Student: The target is acireductone dioxygenase from Protostomia: MVQAWYMNDDVSEENRQEELHLSPPEFIDLDQLYAKTGVLYWKINADDYEKDELYAKIRSDRGYSYQDNLELSRDRIADYEQKCKIFFTEHIHSDEEIRFVLNGSGYFDVRDHEDKWIRIKVEKNDLIVLPAGIYHRFTLDKKDYIKVIRLFVGEPVWTAINRPADDHPARVRYLQSKA
The starting design is a 67-residue minibinder: QSLREQGLDALAESRRVLRYGLGMDNVQRVYKKLKDLRDKLEKEGGNEEVKRQIQELIDRVDAKIQI

Structure prediction before any mutation:
């Protein structure tokens, strides 16, 4: 089951890969996560996803016609440290971000509508959707490994737009959807 | 085979991977290959046009590597 919590904002390069709980921890269940952020979640068996009826339905219902995979590890990514810094830079995308974890784990941090960080731990079998225009960032946990399927509607645009991006149309639409 | 020739071969391979959509395993493989060759060419010196084309392609491939 995916876990989410309000995180300790005293973040550094030395501790970014830790869980960073508040004291005491402030967990957020999936209904609260959706209400606060619009983030969606499904649990899909990663070992048999190609035959999974729920996976097929998600793709059909949401129009996810594109699929590829991305595997991140020290030995597969040239300039691993630099790339990890880029992933951890707060940004938005013009489209929703759909990631299905086949193996490994990591953290997606998202801002709620009060601009507070929520840390979401994803691991094998987790399919997560970040809304277009949500401010977010990613870090691997201390295991330094994740393999995901990336989904997209049509031909993908992977471009990240770093914060500040408050005038970007996708950001404006995201904020309006809450109203 | 010279580093220049290796660079030209890697550019051609990388362009095929991108043009024909040969999958992210191939994208990540050519990304590493291009960066390794860039570093070797930088150490050798010269071949400025090849280095420039390698960097341009590194940037294109890098944009695809986004979690």
């Amino acid at each position: 089951m995916v876990q989410a919590w309000y995180m300790n904002d005293d973040v550094s390069e030395e501790n970014r890969q830790e869980e960073l709980h508040l004291s005491p921890p402030e967990f957020i269940d999936l209904d609260q996560l959706y209400a606060k952020t619009g983030v969606l979640y499904w649990k899909i068996n990663a070992d048999d996803y190609e035959k999974d009826e729920l996976y097929a339905k998600i793709r059909s219902d949401r129009g996810y016609s594109y699929q590829d995979n991305l595997e991140l590890s020290r030995d597969r990514i040239a300039d691993y440290e630099q790339k990890c810094k880029i992933f951890f830079t707060e940004h938005i995308h013009s489209d929703e971000e759909i990631r299905f974890v086949l193996n490994g784990s990591g953290y997606f941090d998202v801002r709620d509508h009060e601009d507070k960080w929520i840390r979401i731990k994803v691991e094998k079998n987790d399919l997560i959707v970040l809304p277009a225009g949500i401010y977010h960032r990613f870090t691997l946990d201390k295991k330094d490994y994740i393999k995901v399927i990336r989904l997209f509607v049509g031909e993908p645009v992977w471009t990240a737009i770093n914060r500040p991006a408050d005038d970007h149309p996708a950001r404006v639409r995201y904020l309006q959807s809450k109203a | 085979q010279s580093l220049r020739e290796q660079g030209l071969d890697a550019l051609a391979e990388s362009r095929r991977v991108l043009r024909y959509g040969l999958g992210m395993d191939n994208v990540q493989r050519v990304y590493k290959k291009l960066k390794d060759l860039r570093d070797k060419l930088e150490k050798e010196g010269g071949n400025e046009e090849v280095k420039r084309q390698i960097q341009e392609l590194i940037d294109r491939v890098d944009a695809k590597i986004q979690i």
Where do they meet?

Tutor: The binder's second helix lies along the target's D68 to L72 strand and D75 to D79 loop. Its third helix and tail reach target K83, R150 and W158, and its last residue, I67, sits in a hydrophobic pocket of target L70, L72, F87, F138 and V148. All structures and effects here come from a model's predictions, not from measurements.

Student: Can you tell me whether the binder swap M24→H damages the interface?

Tutor: Yes, binding likely suffers. In the second helix, M24 rests against target D68 and N69. With histidine, the model cannot place the binder reliably, so there are no new contacts to explain the loss. M24 stays.

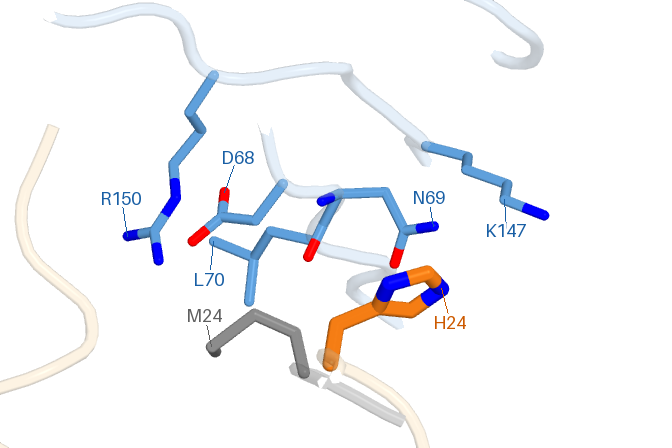
M24→H overlaid on the earlier design's pose, with the old side chain gray, the new one orange and target residues, including D68, N69 and L70, blue. These views use one predicted model apiece and draw its polar contacts as dashes; only those that persist from model to model count as bonds in the text.

Student: After K35→H, does binding go down?

Tutor: No, it is predicted to rise sharply, making this the best design so far. Both residues touch target A78 from the second helix, but histidine gives up lysine's salt bridge to target D79. Binder Q28 also shifts from target L70 to I77, and binder I67 loses a backbone hydrogen bond to target R99. These changes do not readily explain so large a gain.

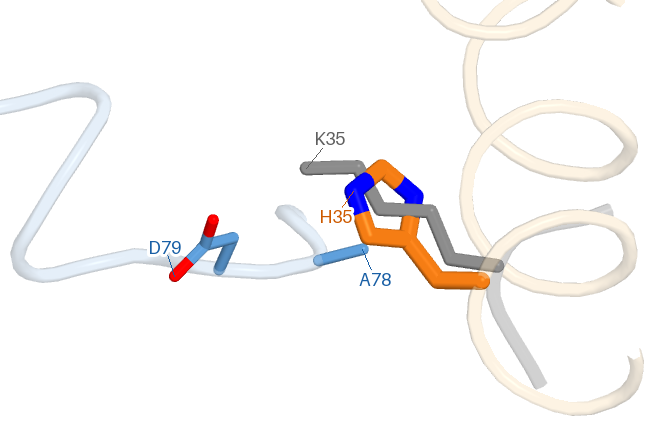
K35→H beside target A78 and D79.

Student: Would you expect D62→G, A63→L and Q66→N together to help engagement?

Tutor: No, predicted engagement is about the same, so they are not kept. In the third helix, glycine loses the salt bridge and packing with target K83 but retains the backbone hydrogen bond, while residue 63 still only grazes target W158. In the tail, N66 trades packing on W158 for a hydrogen bond to its backbone. Losses and gains may cancel.

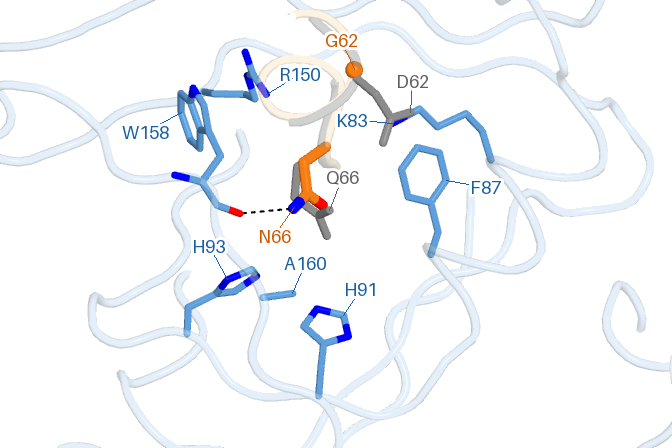
Q66→N and D62→G with target K83, R150 and W158.

Student: Does M24→T improve binding, or is it a liability?

Tutor: It is a large predicted liability. Threonine hydrogen-bonds to the backbone of target N69 and touches L70, but leaves D68, and binder Q28 loses contact with target I77. Methionine's long, flexible side chain may fit this strand better than a short, branched one.

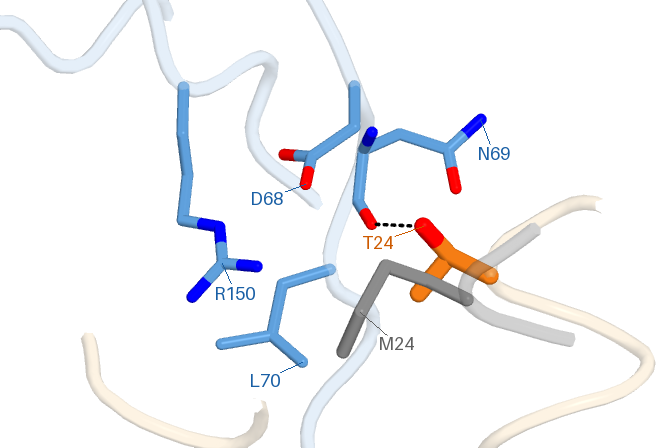
M24→T beside target D68, N69 and L70.

Student: How does I65→E affect the favorability of binding?

Tutor: It falls steeply in the prediction. In the tail, I65 lies against target K83 and makes a backbone hydrogen bond with it. Glutamate might seem a natural partner for lysine, yet no dependable bound arrangement emerges, suggesting that nonpolar packing matters more here.

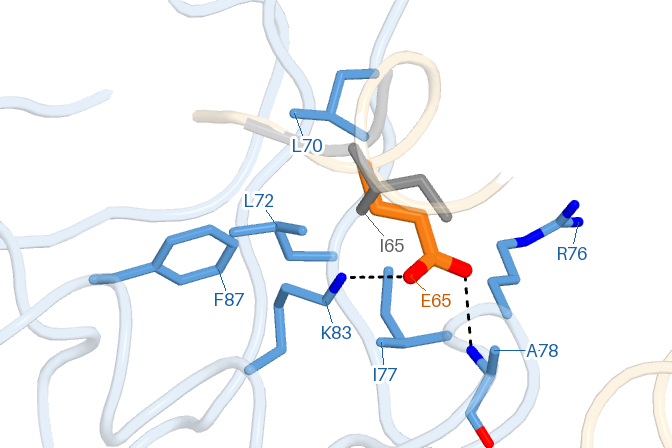
I65→E with target I77, K83 and F87.

Student: Would the I67→Q variant hurt the binder's grip?

Tutor: Yes, it is expected to weaken binding greatly. Isoleucine fills the target's hydrophobic pocket, whereas glutamine leaves the binder's placement uncertain. Burying a polar amide among those oily side chains is probably costly.

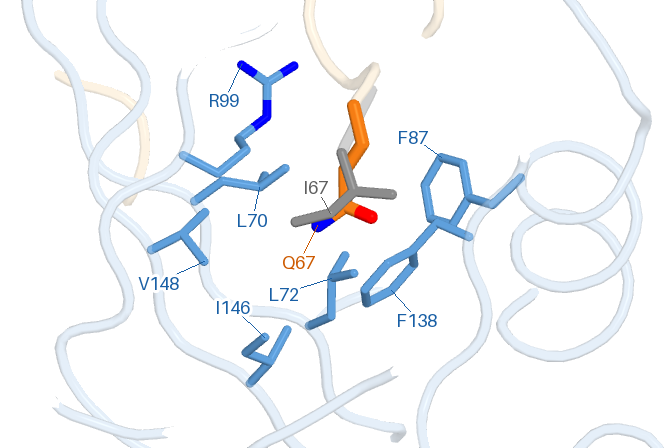
I67→Q with target L70, L72, F87, F138 and V148.

Student: Does K32→I damage the interface?

Tutor: No, it likely benefits binding, and it joins H35 in the best design so far. From the second helix, lysine touches only target A78, while isoleucine covers R76, I77 and A78. Binder Q28 also exchanges its I77 contact for a hydrogen bond to the R76 backbone. A branched, nonpolar side chain seems to suit this target loop.

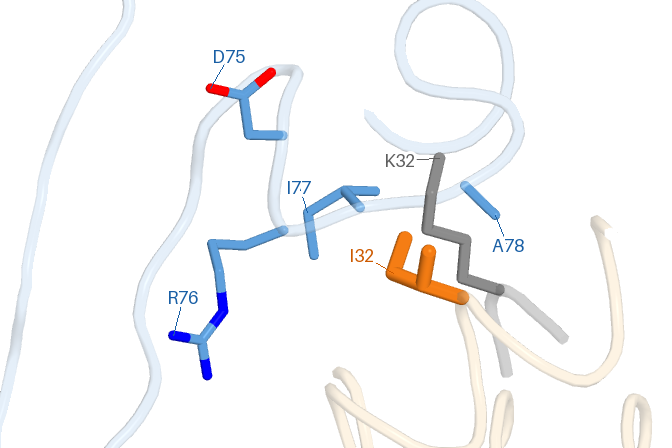
K32→I beside target R76, I77 and A78.

Student: Does binding drop after A63→P?

Tutor: No, it stays about level in the model, and A63 is retained. Either residue only brushes target W158. Proline often disrupts helices, but may be tolerated this close to the end of the third.

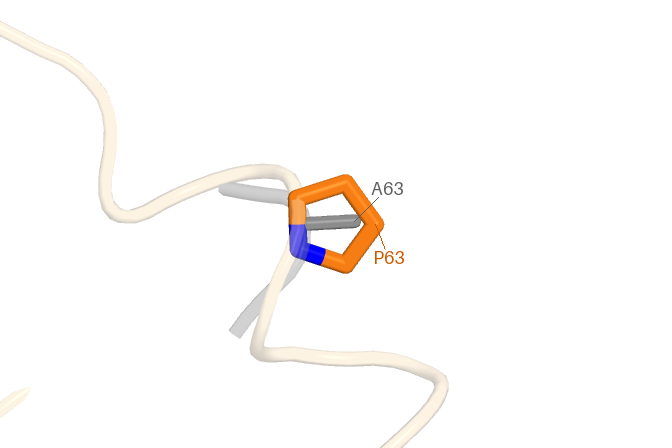
A63→P, with no target residue near enough to draw.

Student: Would you expect Y31→S, I32→V and D62→E together to help?

Tutor: Yes, they are predicted to help, and all three enter the best design so far. Serine gives up most of tyrosine's contact with target I77 and A78, valine touches only target R76, and glutamate preserves the salt bridge and backbone hydrogen bond to target K83. Reduced packing does not explain a gain, and no single swap can take the credit.

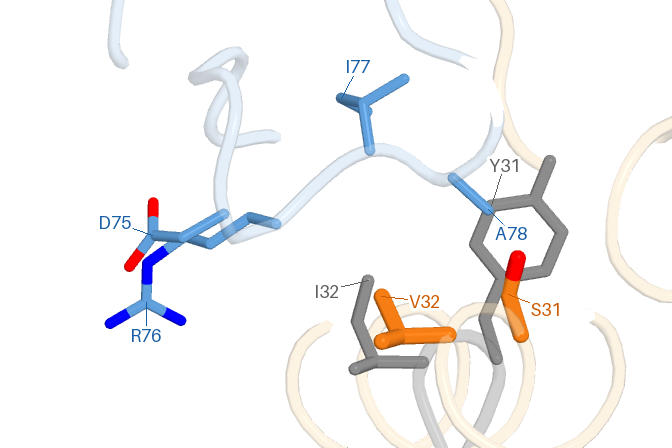
I32→V and Y31→S beside target R76, I77 and A78.

Student: Is combining D25→G, Q28→F and I67→K an improvement or a liability?

Tutor: A severe liability in the model, which finds no convincing way to seat the binder. Beforehand, D25 scarcely reaches target N69, Q28 touches target L70 and hydrogen-bonds to the E71 and R76 backbones, and I67 fills the pocket. Glycine can loosen a helix, phenylalanine cannot make those bonds, and lysine brings charge to an oily site. Any of these could contribute.

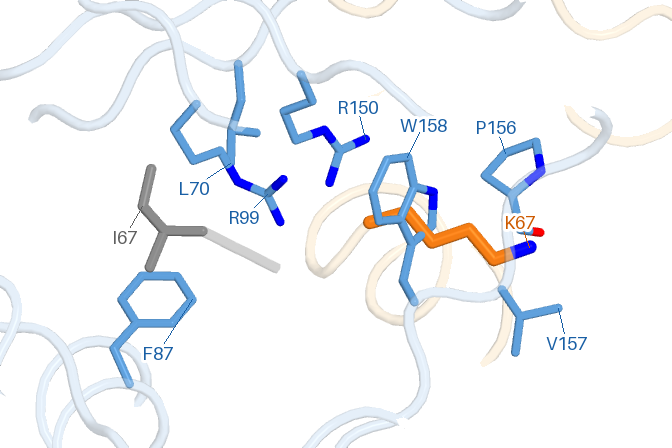
I67→K overlaid on the earlier design's pose, with target L70, F87 and R99.

Student: What does V32→H do to the favorability of binding?

Tutor: It is predicted to fall a long way. Histidine replaces valine's contact with target R76 by packing against I77 and A78 and hydrogen-bonding to the D75 and A78 backbones. Binder D25 gains a salt bridge to R76, but binder H35 and R38 lose their bonds to target D79, and Q28 leaves target L70. Accommodating the ring may disturb the rest of the helix's contacts.

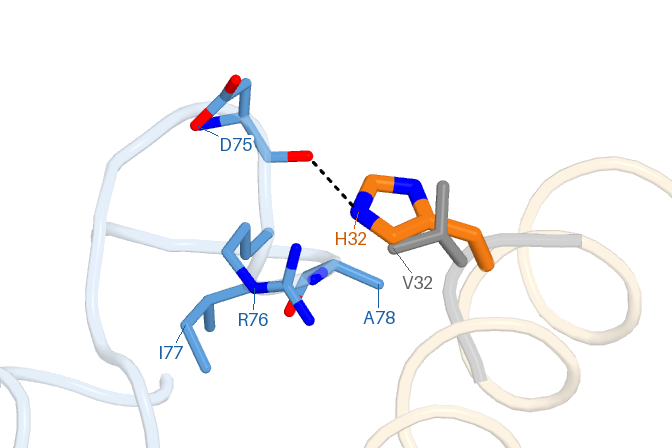
V32→H beside target D75, R76, I77 and A78.

Student: Would E62→L hurt the grip?

Tutor: Yes, modelled binding weakens. Leucine keeps the backbone hydrogen bond to target K83 but loses the salt bridge, and binder H35 loses its hydrogen bond to target D79. Charge may be only part of the reason, since the earlier variant containing G62 lacks that bridge and holds level.

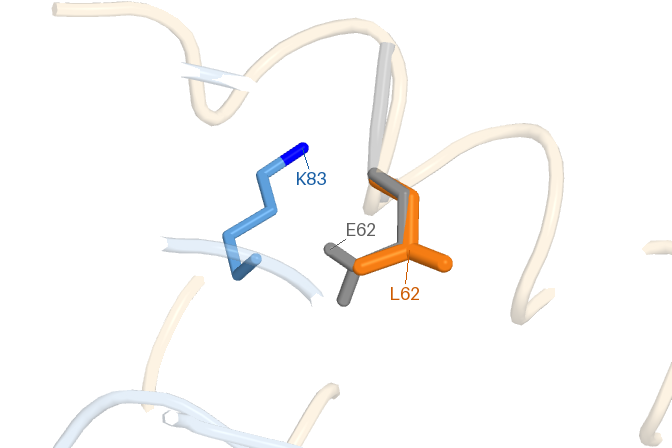
E62→L beside target K83.

Student: Can you tell me whether R38→Y, K64→I and I67→A together damage the interface?

Tutor: Yes, binding likely suffers badly. Tyrosine forfeits the second helix's salt bridge to target D79. Alanine still touches target F87 and F138 but no longer reaches L70, L72 or V148. I64, in the third helix, adds contact with target W158, apparently too little to compensate, though the effects cannot be separated.

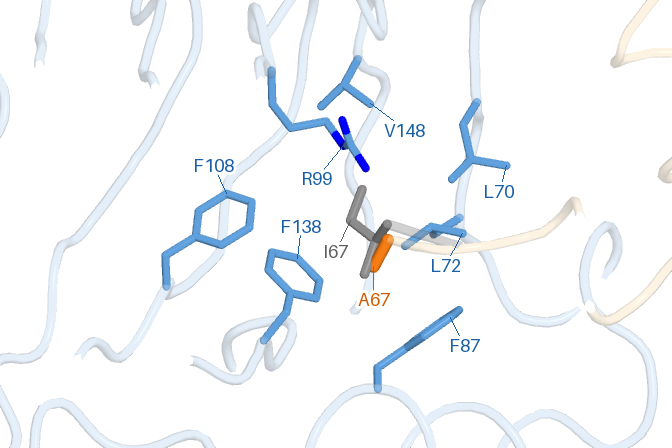
I67→A with target L70, L72, F87, F138 and V148.

Student: After D25→E, does binding go down?

Tutor: No, predicted binding hardly moves, so D25 stays. Aspartate only skims target N69 and glutamate finds no lasting partner, so there is probably little to gain or lose.

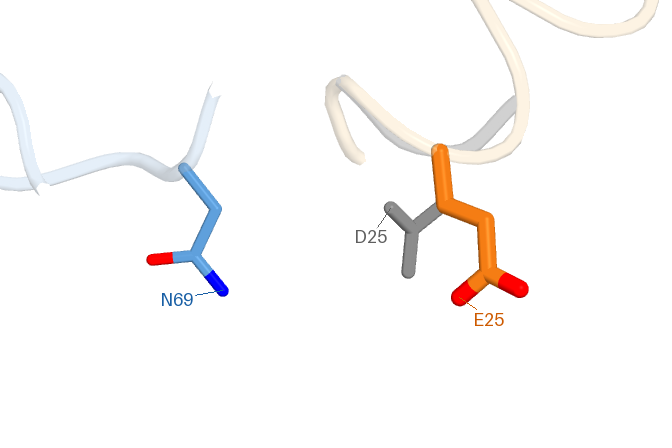
D25→E near target N69.

Student: Would you expect I65→Y to help engagement?

Tutor: No, it is expected to hinder it. Tyrosine leans on target I77, giving up the packing and backbone hydrogen bond with K83, while binder H35 and R38 lose their bonds to target D79. The ring may be too bulky to sit where isoleucine does.

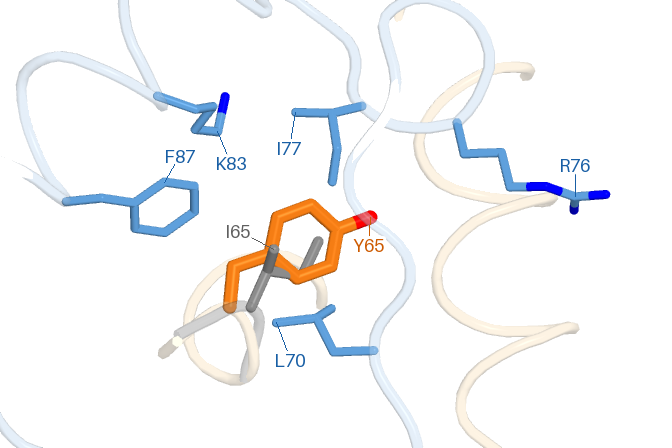
I65→Y with target I77, K83 and F87.

Student: Do Q28→V, V32→M and Q66→N improve binding, or are they a liability?

Tutor: Together they are a large predicted liability. V28 touches target R76 and I77 but lacks glutamine's L70 contact and hydrogen bonds to the target backbone. M32 spreads from R76 onto I77 and A78, and N66 again trades packing on target W158 for a hydrogen bond. Losing the Q28 bonds is a plausible cause, but no variant isolates it.

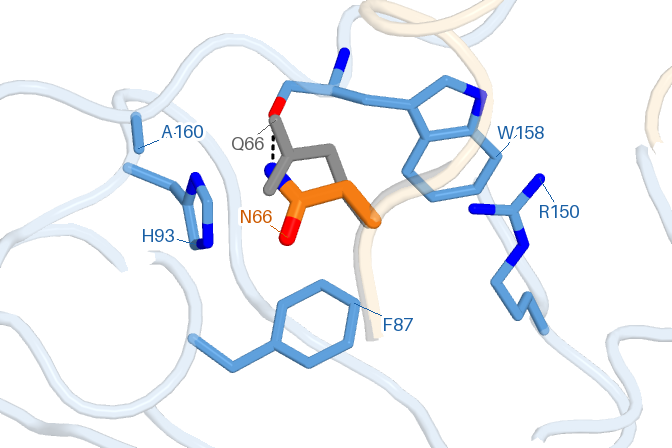
Q66→N with target R150 and W158.

Student: Which design is best overall?

Tutor: The one carrying Y31→S, K32→V, K35→H and D62→E. It ranks far above the start, with a confidently predicted interface: QSLREQGLDALAESRRVLRYGLGMDNVQRVSVKLHDLRDKLEKEGGNEEVKRQIQELIDRVEAKIQI

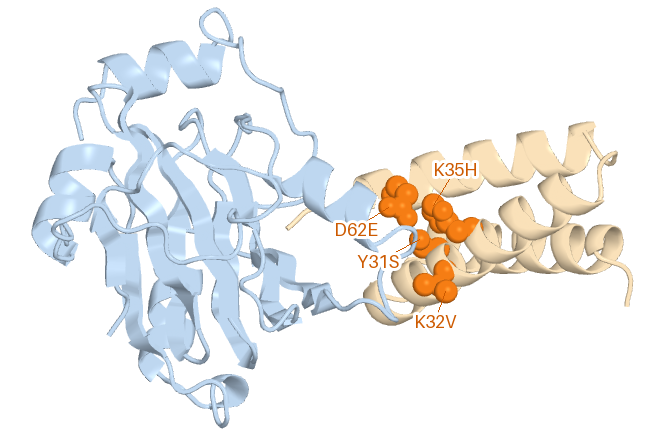
The whole final complex, with the target pale blue, the binder pale orange and side chains that differ from the start as orange spheres.

Student: What does this target want from a binder?

Tutor: The predictions favor a tail with branched, nonpolar side chains: I67 filling the hydrophobic pocket and I65 against target K83, supported by backbone hydrogen bonds to target K83, R99 and R150. Nearby, binder position 62 does better with glutamate than leucine.

Along the binder's second helix, they favor flexible M24 against the target strand, isoleucine or valine at 32 against the loop, and histidine at 35, the clearest single gain. Hydrogen-bonding Q28 and positively charged R38 look worth keeping, though they change only alongside other swaps. Positions 25 and 63 seem more forgiving.

They argue against polar, charged or small residues at 67, glutamate or tyrosine at 65, histidine or threonine at 24, and histidine at 32, whose extra local contacts come with losses elsewhere on the interface.